# Mutating a minibinder against a TMEM205-like domain-containing protein

The target, a TMEM205-like domain-containing protein from Debaryomycetaceae: MLCQVGLNVKVPFHFLFYSLTFGGSAFYSFIVSPLVFKKLPREEFSNLQNKVFPTYFTGQTLAPIILGLAQPFAYCPFTLGLLALSSVGGALNYLWLLPVCQKIKEDRNKLIADKKDVGADGQPTEELKALNKQFGKYHGISTLVNITSILSLGVYGVVLAKGLSKIKF

The starting binder: GLRELLAAELKTLFGLEMKLHGLMMRMYSLPDDKESEEVNAEFDKIFNDRLETIGQLMEIIVAIVDTMEEIENN

Computed backbone of the complex, before any changes:
Amino acid sequence: MLCQVGLNVKVPFHFLFYSLTFGGSAFYSFIVSPLVFKKLPREEFSNLQNKVFPTYFTGQTLAPIILGLAQPFAYCPFTLGLLALSSVGGALNYLWLLPVCQKIKEDRNKLIADKKDVGADGQPTEELKALNKQFGKYHGISTLVNITSILSLGVYGVVLAKGLSKIKF
Amino acid sequence: GLRELLAAELKTLFGLEMKLHGLMMRMYSLPDDKESEEVNAEFDKIFNDRLETIGQLMEIIVAIVDTMEEIENN
Repeated sequence: MLCQVGLNVKVPFHFLFYSLTFGGSAFYSFIVSPLVFKKLPREEFSNLQNKVFPTYFTGQTLAPIILGLAQPFAYCPFTLGLLALSSVGGALNYLWLLPVCQKIKEDRNKLIADKKDVGADGQPTEELKALNKQFGKYHGISTLVNITSILSLGVYGVVLAKGLSKIKF
Repeated sequence: GLRELLAAELKTLFGLEMKLHGLMMRMYSLPDDKESEEVNAEFDKIFNDRLETIGQLMEIIVAIVDTMEEIENN
């Protein structure tokens, strides 16, 4: 392996970049985000997510494209499909779902500022209930799309590992 | 077979993720629920179950890719 590093430096770069992309997205989504949700006040959690998600979904969109352009092995429809699915999921979140969720959060903040979030009986107003329902819907779709992107990239990683295991030491 | 195991584990994972999402939406909207010992115990159970499911899913995916490779080599 080491005696061939100068002949194929793209393989180590591809592997490390894959590891960063998959490991980063999986660790953040499956472990960090739910734990931070439990530990932070809800406003601080929401602000953190607003700062992280644009970078996260930009990376989820672009990284599979970079991996596809830098594949160290012959292209096949299966691996290209996995990378495309992962990238499209990131793009759907960045271009559509994130802006929709942000707008709903802004609308909720306006209701709270106008004191229209809770009625005289101490219960949520119909306006707040409608916004919470819309947020749950789009955030739920965003979660499914994100998980699909991560899993698609995970399957790519198994194929990559199989390809690398065929390199004789 | 392996395809049935894959489908079952995917359903379990996506189901658990949607359960966690729903619980998080409830806890976000109702601060009293976020402080509840019962709700937090449910959160922790779902959190751990989905990690176990991810581990099982990884093993199944490796087995499927191995099988696909064997079929293509024959």

All structures and binding effects here come from computation rather than measurement.

## Leucine in place of Phe43, histidine in place of Glu69

This pair of binder mutations is likely a large setback. Phe43, in the second helix, rests against target Pro34, Phe37 and Lys38, whereas leucine reaches only Phe37. Farther along that helix, histidine gives up the salt bridges from Glu69 to target Lys162 and Lys166, and the binder shifts. Either loss could be responsible, and the starting design remains the current lead.

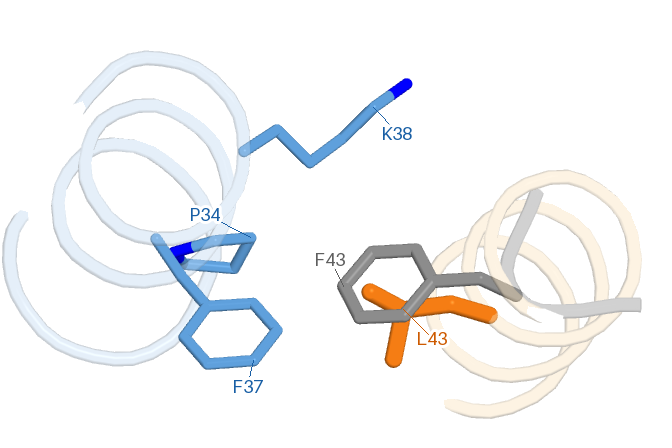
Leucine in place of Phe43 near target Pro34, Phe37 and Lys38, with the old side chain gray, the new one orange and target residues blue. Each close-up shows one of several predicted models, with close polar atoms joined by dashes; the description keeps to bonds found in a majority of the models.

## Tyrosine in place of Phe47, tryptophan in place of Leu57

If these mutations are made, the binder is expected to bind the target better. Both lie in the second helix. Tyrosine keeps the ring contacts with target Ile31, Pro34 and Leu35 and adds a hydrogen bond to the Ile31 backbone. Tryptophan extends the contact at position 57 from target Leu151 to Gly154 and Val155. Either may help, and both carry forward as this candidate becomes the current lead.

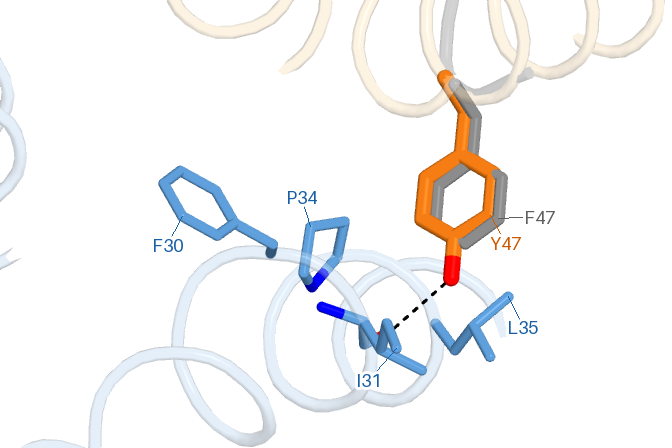
Tyrosine in place of Phe47, with target Phe30, Ile31, Pro34 and Leu35.

## Leucine in place of Trp57, asparagine in place of Asp66

Predicted engagement of the target by this candidate wanes. Leucine retreats to target Leu151 alone, while neutral asparagine trades a salt bridge with target Lys162 for a hydrogen bond. Less buried surface and weaker charge attraction are both plausible costs in this setting. Neither mutation is kept.

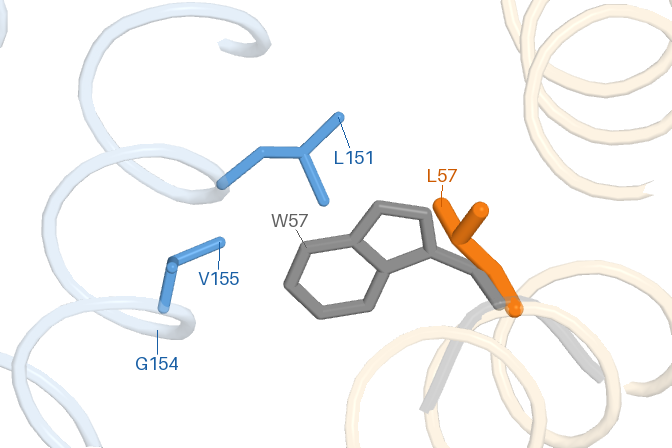
Leucine in place of Trp57, with target Leu151, Gly154 and Val155.

## Alanine in place of Leu13, tyrosine in place of Glu69

Due to these mutations, the modelled interaction is undermined. Alanine, in the first helix, is too short to maintain contact with target Leu151, and the binder's neighboring Phe14 also loses some packing. Tyrosine lies against target Lys162 but has no negative charge to pair with it. The current lead stands.

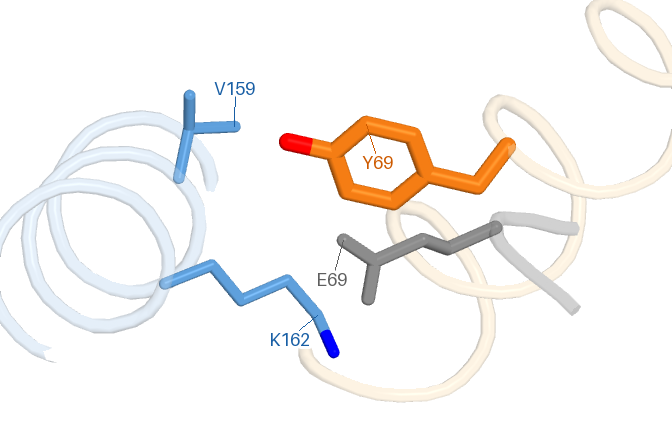
Tyrosine in place of Glu69, with target Val159 and Lys162 and the old binder superimposed on the new pose.

## Isoleucine in place of Phe43, isoleucine in place of Leu51

Bearing these substitutions, the binder is predicted to bind the target much less strongly. Ile43 only grazes target Phe37, and Ile51 loses the hold that leucine has on target Phe30. Isoleucine is hydrophobic too, but it branches close to the backbone, which may leave it unable to fill either space. The candidate is dropped.

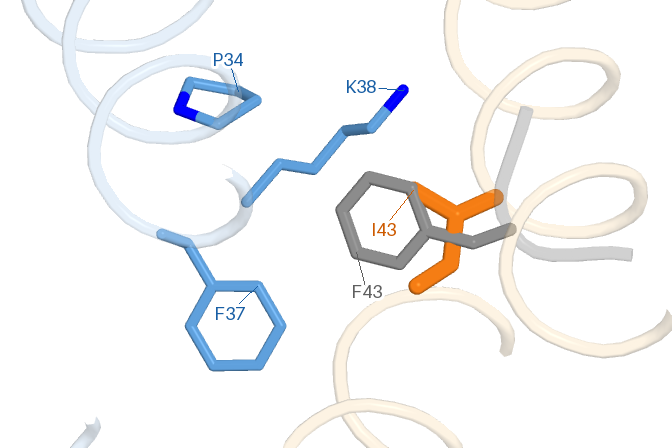
Isoleucine in place of Phe43, with target Pro34, Phe37 and Lys38.

## Asparagine in place of Leu51, glutamine in place of Glu69

This candidate gives a predicted loss of affinity. Polar asparagine makes little contact with the ring of target Phe30. Glutamine has nearly the shape of glutamate and still touches target Lys162, but without the charge it forms no salt bridges. The binder's Tyr47 also loses its hydrogen bond. The current lead is unchanged.

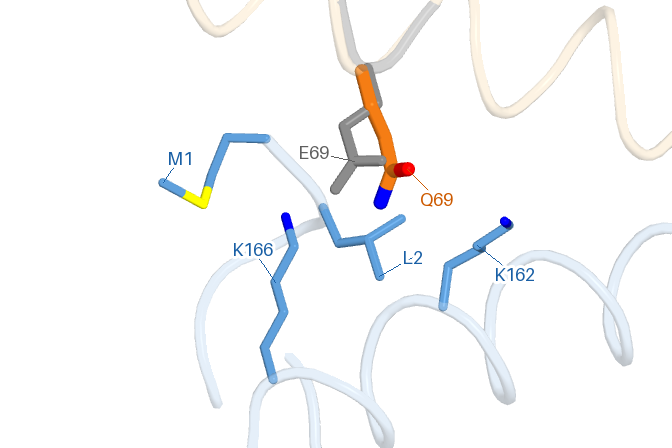
Glutamine in place of Glu69, with target Met1, Leu2, Lys162 and Lys166.

## Glycine in place of Ser29, leucine in place of Trp57, asparagine in place of Asp66

This combination is likely a setback. Glycine removes a hydrogen bond between the binder's first helix and target Asn132. Leu57 again covers less surface, and Asn66 again offers target Lys162 only a hydrogen bond. Those two mutations fare worse even without glycine, so its own effect is unclear. None is retained.

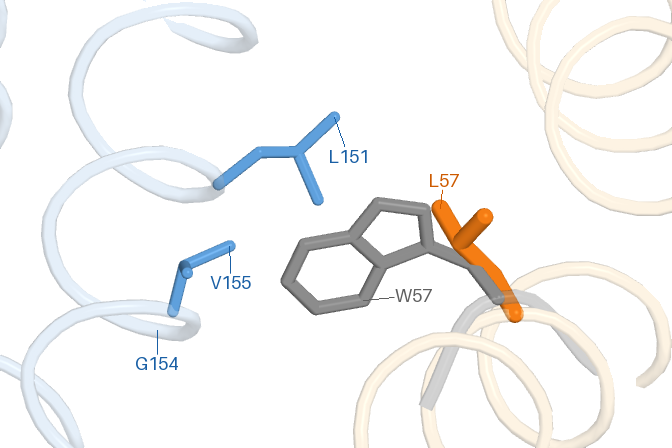
Leucine in place of Trp57, beside target Leu151, Gly154 and Val155.

## Glutamate in place of Tyr28, aspartate in place of Asn40, methionine in place of Phe43

With these mutations, the binder is expected to bind far worse. Tyr28, late in the first helix, lies against target Phe37, Arg42 and Arg108; glutamate exchanges that broad contact for a salt bridge to Arg108. Asp40 loses touch with target Lys38, and Met43 reaches only target Phe37. The new charge pair apparently cannot offset the lost packing, and the current lead stays.

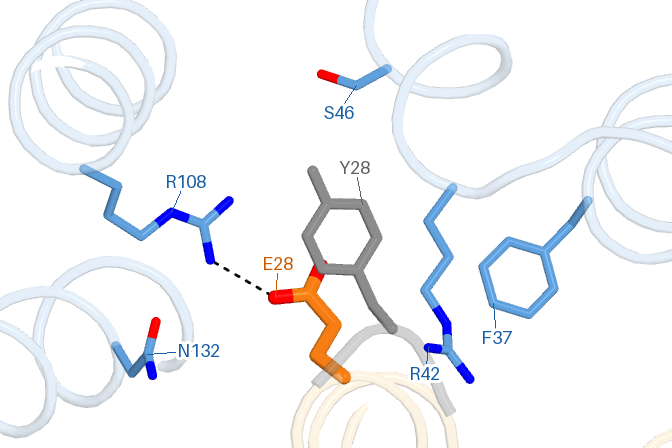
Glutamate in place of Tyr28, with target Phe37, Arg42, Ser46, Arg108 and Asn132.

## Glycine in place of His21, leucine in place of Trp57

Modelled engagement by this candidate falls sharply. His21, in the first helix, fits against target Gly136, His139 and Gly140, hydrogen bonding to His139 and the Gly140 backbone. Target glycines leave room for a ring to approach their helix closely, and a binder glycine leaves that room empty. Leu57 also makes no lasting contact here. Both mutations are discarded.

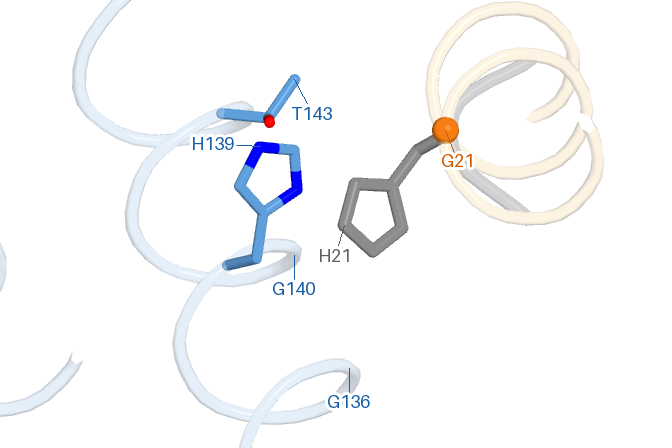
Glycine in place of His21, with target Gly136, His139, Gly140 and Thr143.

## Isoleucine in place of Leu10, glutamate in place of Asp44

These mutations leave the predicted interaction about as strong as before. Leu10 only brushes target Leu151, so isoleucine has little to lose, and glutamate preserves the salt bridge to target Lys38. The binder does shift, with its Phe14 losing contacts and its Glu17 gaining a hydrogen bond to target Thr148. The current lead is retained.

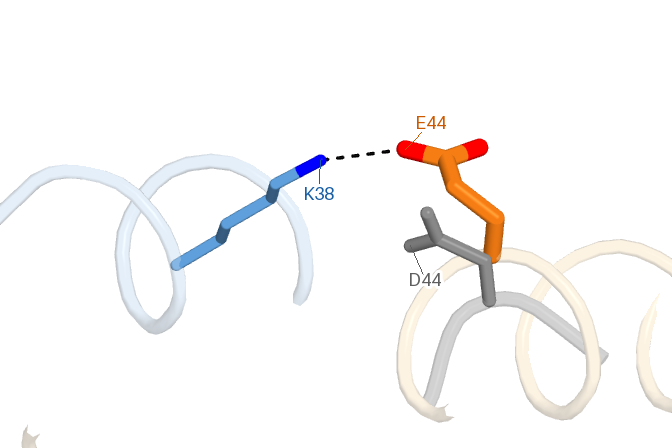
Glutamate in place of Asp44, with target Lys38.

## Methionine in place of Arg50, aspartate in place of Glu69

Bearing these substitutions, the binder is expected to bind with roughly unchanged strength. Methionine gives up the hydrogen bonds from Arg50, in the second helix, to the backbone of target Ser29 and Phe30. The shorter aspartate touches target Lys162 but forms no salt bridge. The binder moves and its Glu17 again bonds to target Thr148, which may compensate. Neither mutation carries forward.

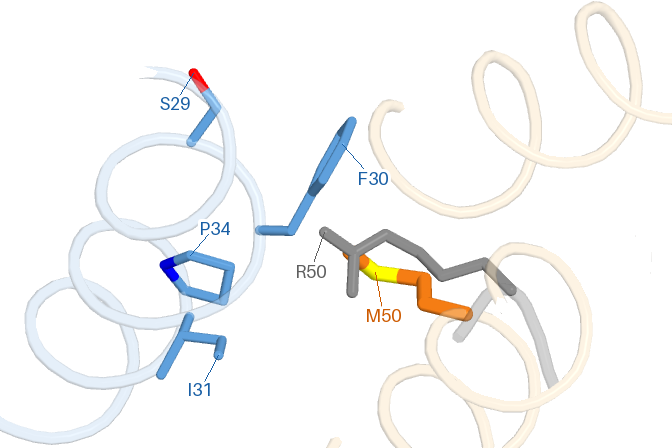
Methionine in place of Arg50, with target Ser29, Phe30, Ile31 and Pro34.

## Leucine in place of Phe14, isoleucine in place of Leu20, methionine in place of Trp57

This candidate gives roughly equal predicted affinity. Leu14 loses the ring's contacts with target Leu144, Ile147 and Leu151, position 20 moves from target Pro34 to Ile147, and Met57 keeps only target Leu151. The binder resettles with its Glu17 bonded to target Thr148, suggesting that this arrangement can do without the large rings at 14 and 57. The current lead holds.

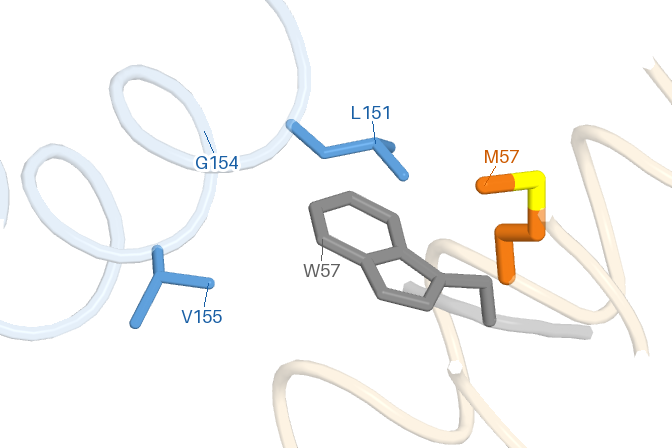
Methionine in place of Trp57, with target Leu151, Gly154 and Val155.

## Glutamine in place of Ser29, leucine in place of Tyr47, methionine in place of Arg50

This set is likely a major setback. Glutamine touches target Asn132 without hydrogen bonding. Leu47 keeps target Pro34 but loses Ile31 and Leu35, and Met50 meets target Phe30 without bonding to the backbone. Since Met50 is tolerated in another combination, the missing ring at 47 is a reasonable suspect, though unproven. The candidate is set aside.

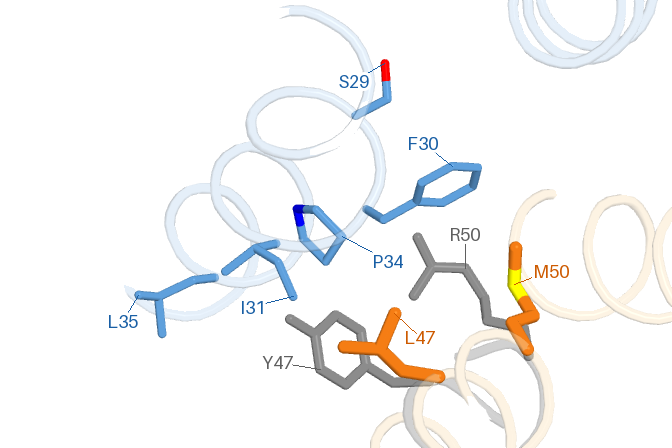
Leucine in place of Tyr47 and methionine in place of Arg50, with target Ser29, Phe30, Ile31, Pro34 and Leu35.

## Tyrosine in place of Phe14, lysine in place of Tyr28, tyrosine in place of Arg50

If these mutations are made, the binder is predicted to bind far worse. No reliable bound arrangement emerges, so contacts cannot explain the result. In principle, Tyr14 brings a hydroxyl to a hydrophobic patch, Lys28 brings positive charge near target Arg42 and Arg108, and Tyr50 could crowd target Phe30. The current lead remains.

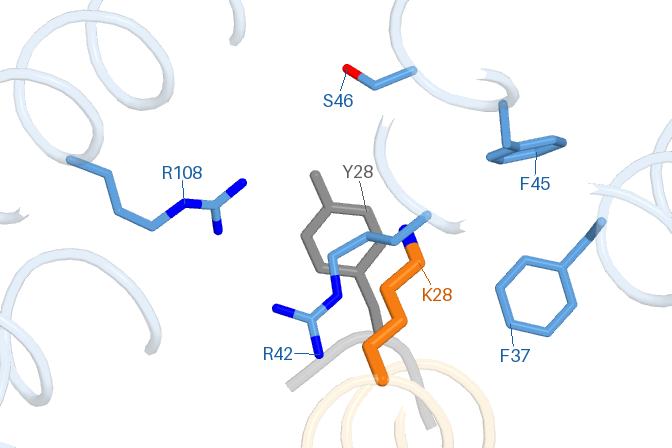
Lysine in place of Tyr28, with target Phe37, Arg42, Phe45, Ser46 and Arg108.

## Phenylalanine in place of Met18, glutamine in place of His21

Computed engagement by this candidate drops steeply. Phenylalanine touches the same target residues as methionine: Gly140, Thr143 and Leu144. Glutamine meets target His139 and Thr143 but loses histidine's hydrogen bonds and its fit against the glycines. That loss seems the likelier cause, although the bulk of Phe18 may contribute. Neither is kept.

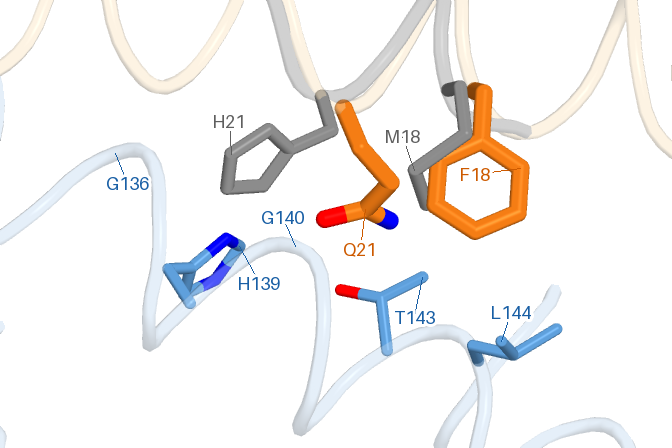
Glutamine in place of His21 and phenylalanine in place of Met18, with target Gly136, His139, Gly140, Thr143 and Leu144.

## Glutamine in place of His21, lysine in place of Met27

Due to these mutations, the predicted interaction is severely undermined. Lysine, in the first helix, keeps contact with target Phe37 and adds a hydrogen bond to its backbone. Glutamine now bonds to target His139, yet still misses Gly136 and Gly140. Position 21 therefore appears to need histidine's flat shape as well as its polarity. The current lead stands.

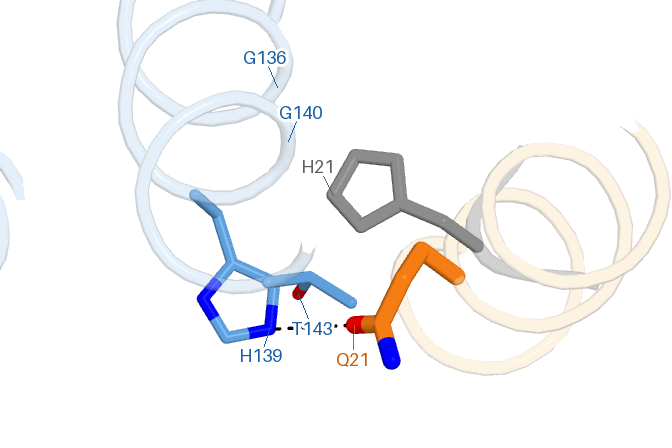
Glutamine in place of His21, with target Gly136, His139, Gly140 and Thr143.

## Alanine in place of Arg50, leucine in place of Trp57, asparagine in place of Asp66

Bearing these substitutions, the binder is predicted to bind the target more strongly, and all are kept. Alanine makes no sustained contact, Leu57 touches target Leu151, and Asn66 hydrogen bonds to target Lys162. The latter two mutations fare worse by themselves, so Ala50 makes the difference in this background.

Removing the long arginine may let the helices settle differently. The binder shifts, its Leu13 and Phe14 lose contacts, and its Glu17 bonds to both the side chain and backbone of target Thr148. Similar shifts bring no gain in earlier candidates, however, so these bonds are at most a partial explanation.

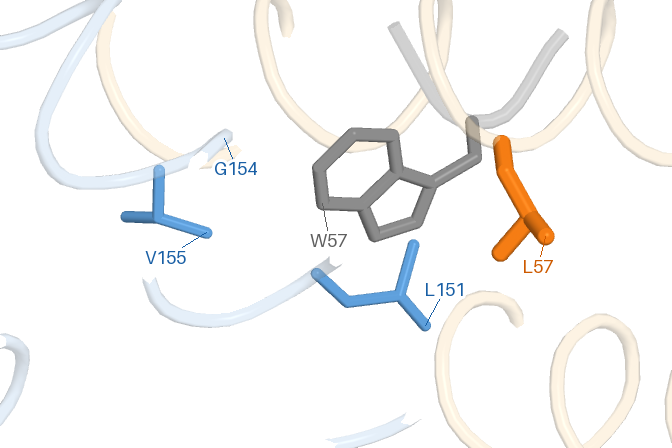
Leucine in place of Trp57, shown with target Leu151, Gly154 and Val155.

## What the predictions favor

That last candidate is the best overall, with a confidently modelled interface and far better predicted binding than the start. It carries Tyr47, Ala50 and Asn66, with position 57 back to leucine.

The final binder: GLRELLAAELKTLFGLEMKLHGLMMRMYSLPDDKESEEVNAEFDKIYNDALETIGQLMEIIVAIVNTMEEIENN

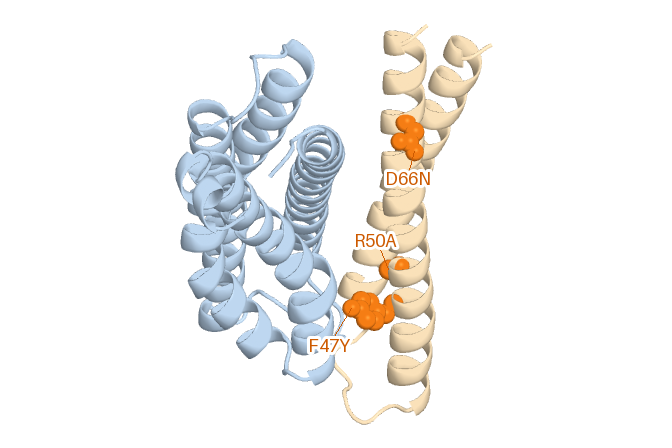
The final complex, with the target pale blue, the binder pale orange and side chains that differ from the start as orange spheres.

Because the mutations come in groups, most preferences are inferences. The predictions favor aromatic rings at binder positions 28, 43 and 47, around target Pro34 and Phe37, with tyrosines at 28 and 47 adding hydrogen bonds. They favor histidine at 21 against target Gly140, and retain Glu17 beside target Thr148. Hydrophobic side chains at 57, 61 and 65 cover the target surface from Leu151 to Val159, where leucine suffices at 57 once position 50 is small.

Among charged contacts, the predictions favor glutamate at 69 for target Lys162 and Lys166, and accept either acidic residue at 44 for target Lys38. Neutral asparagine serves at 66 alongside Ala50. They argue against aliphatic replacements at 43 or 47, charged replacements at 28, glycine or glutamine at 21, and uncharged residues at 69.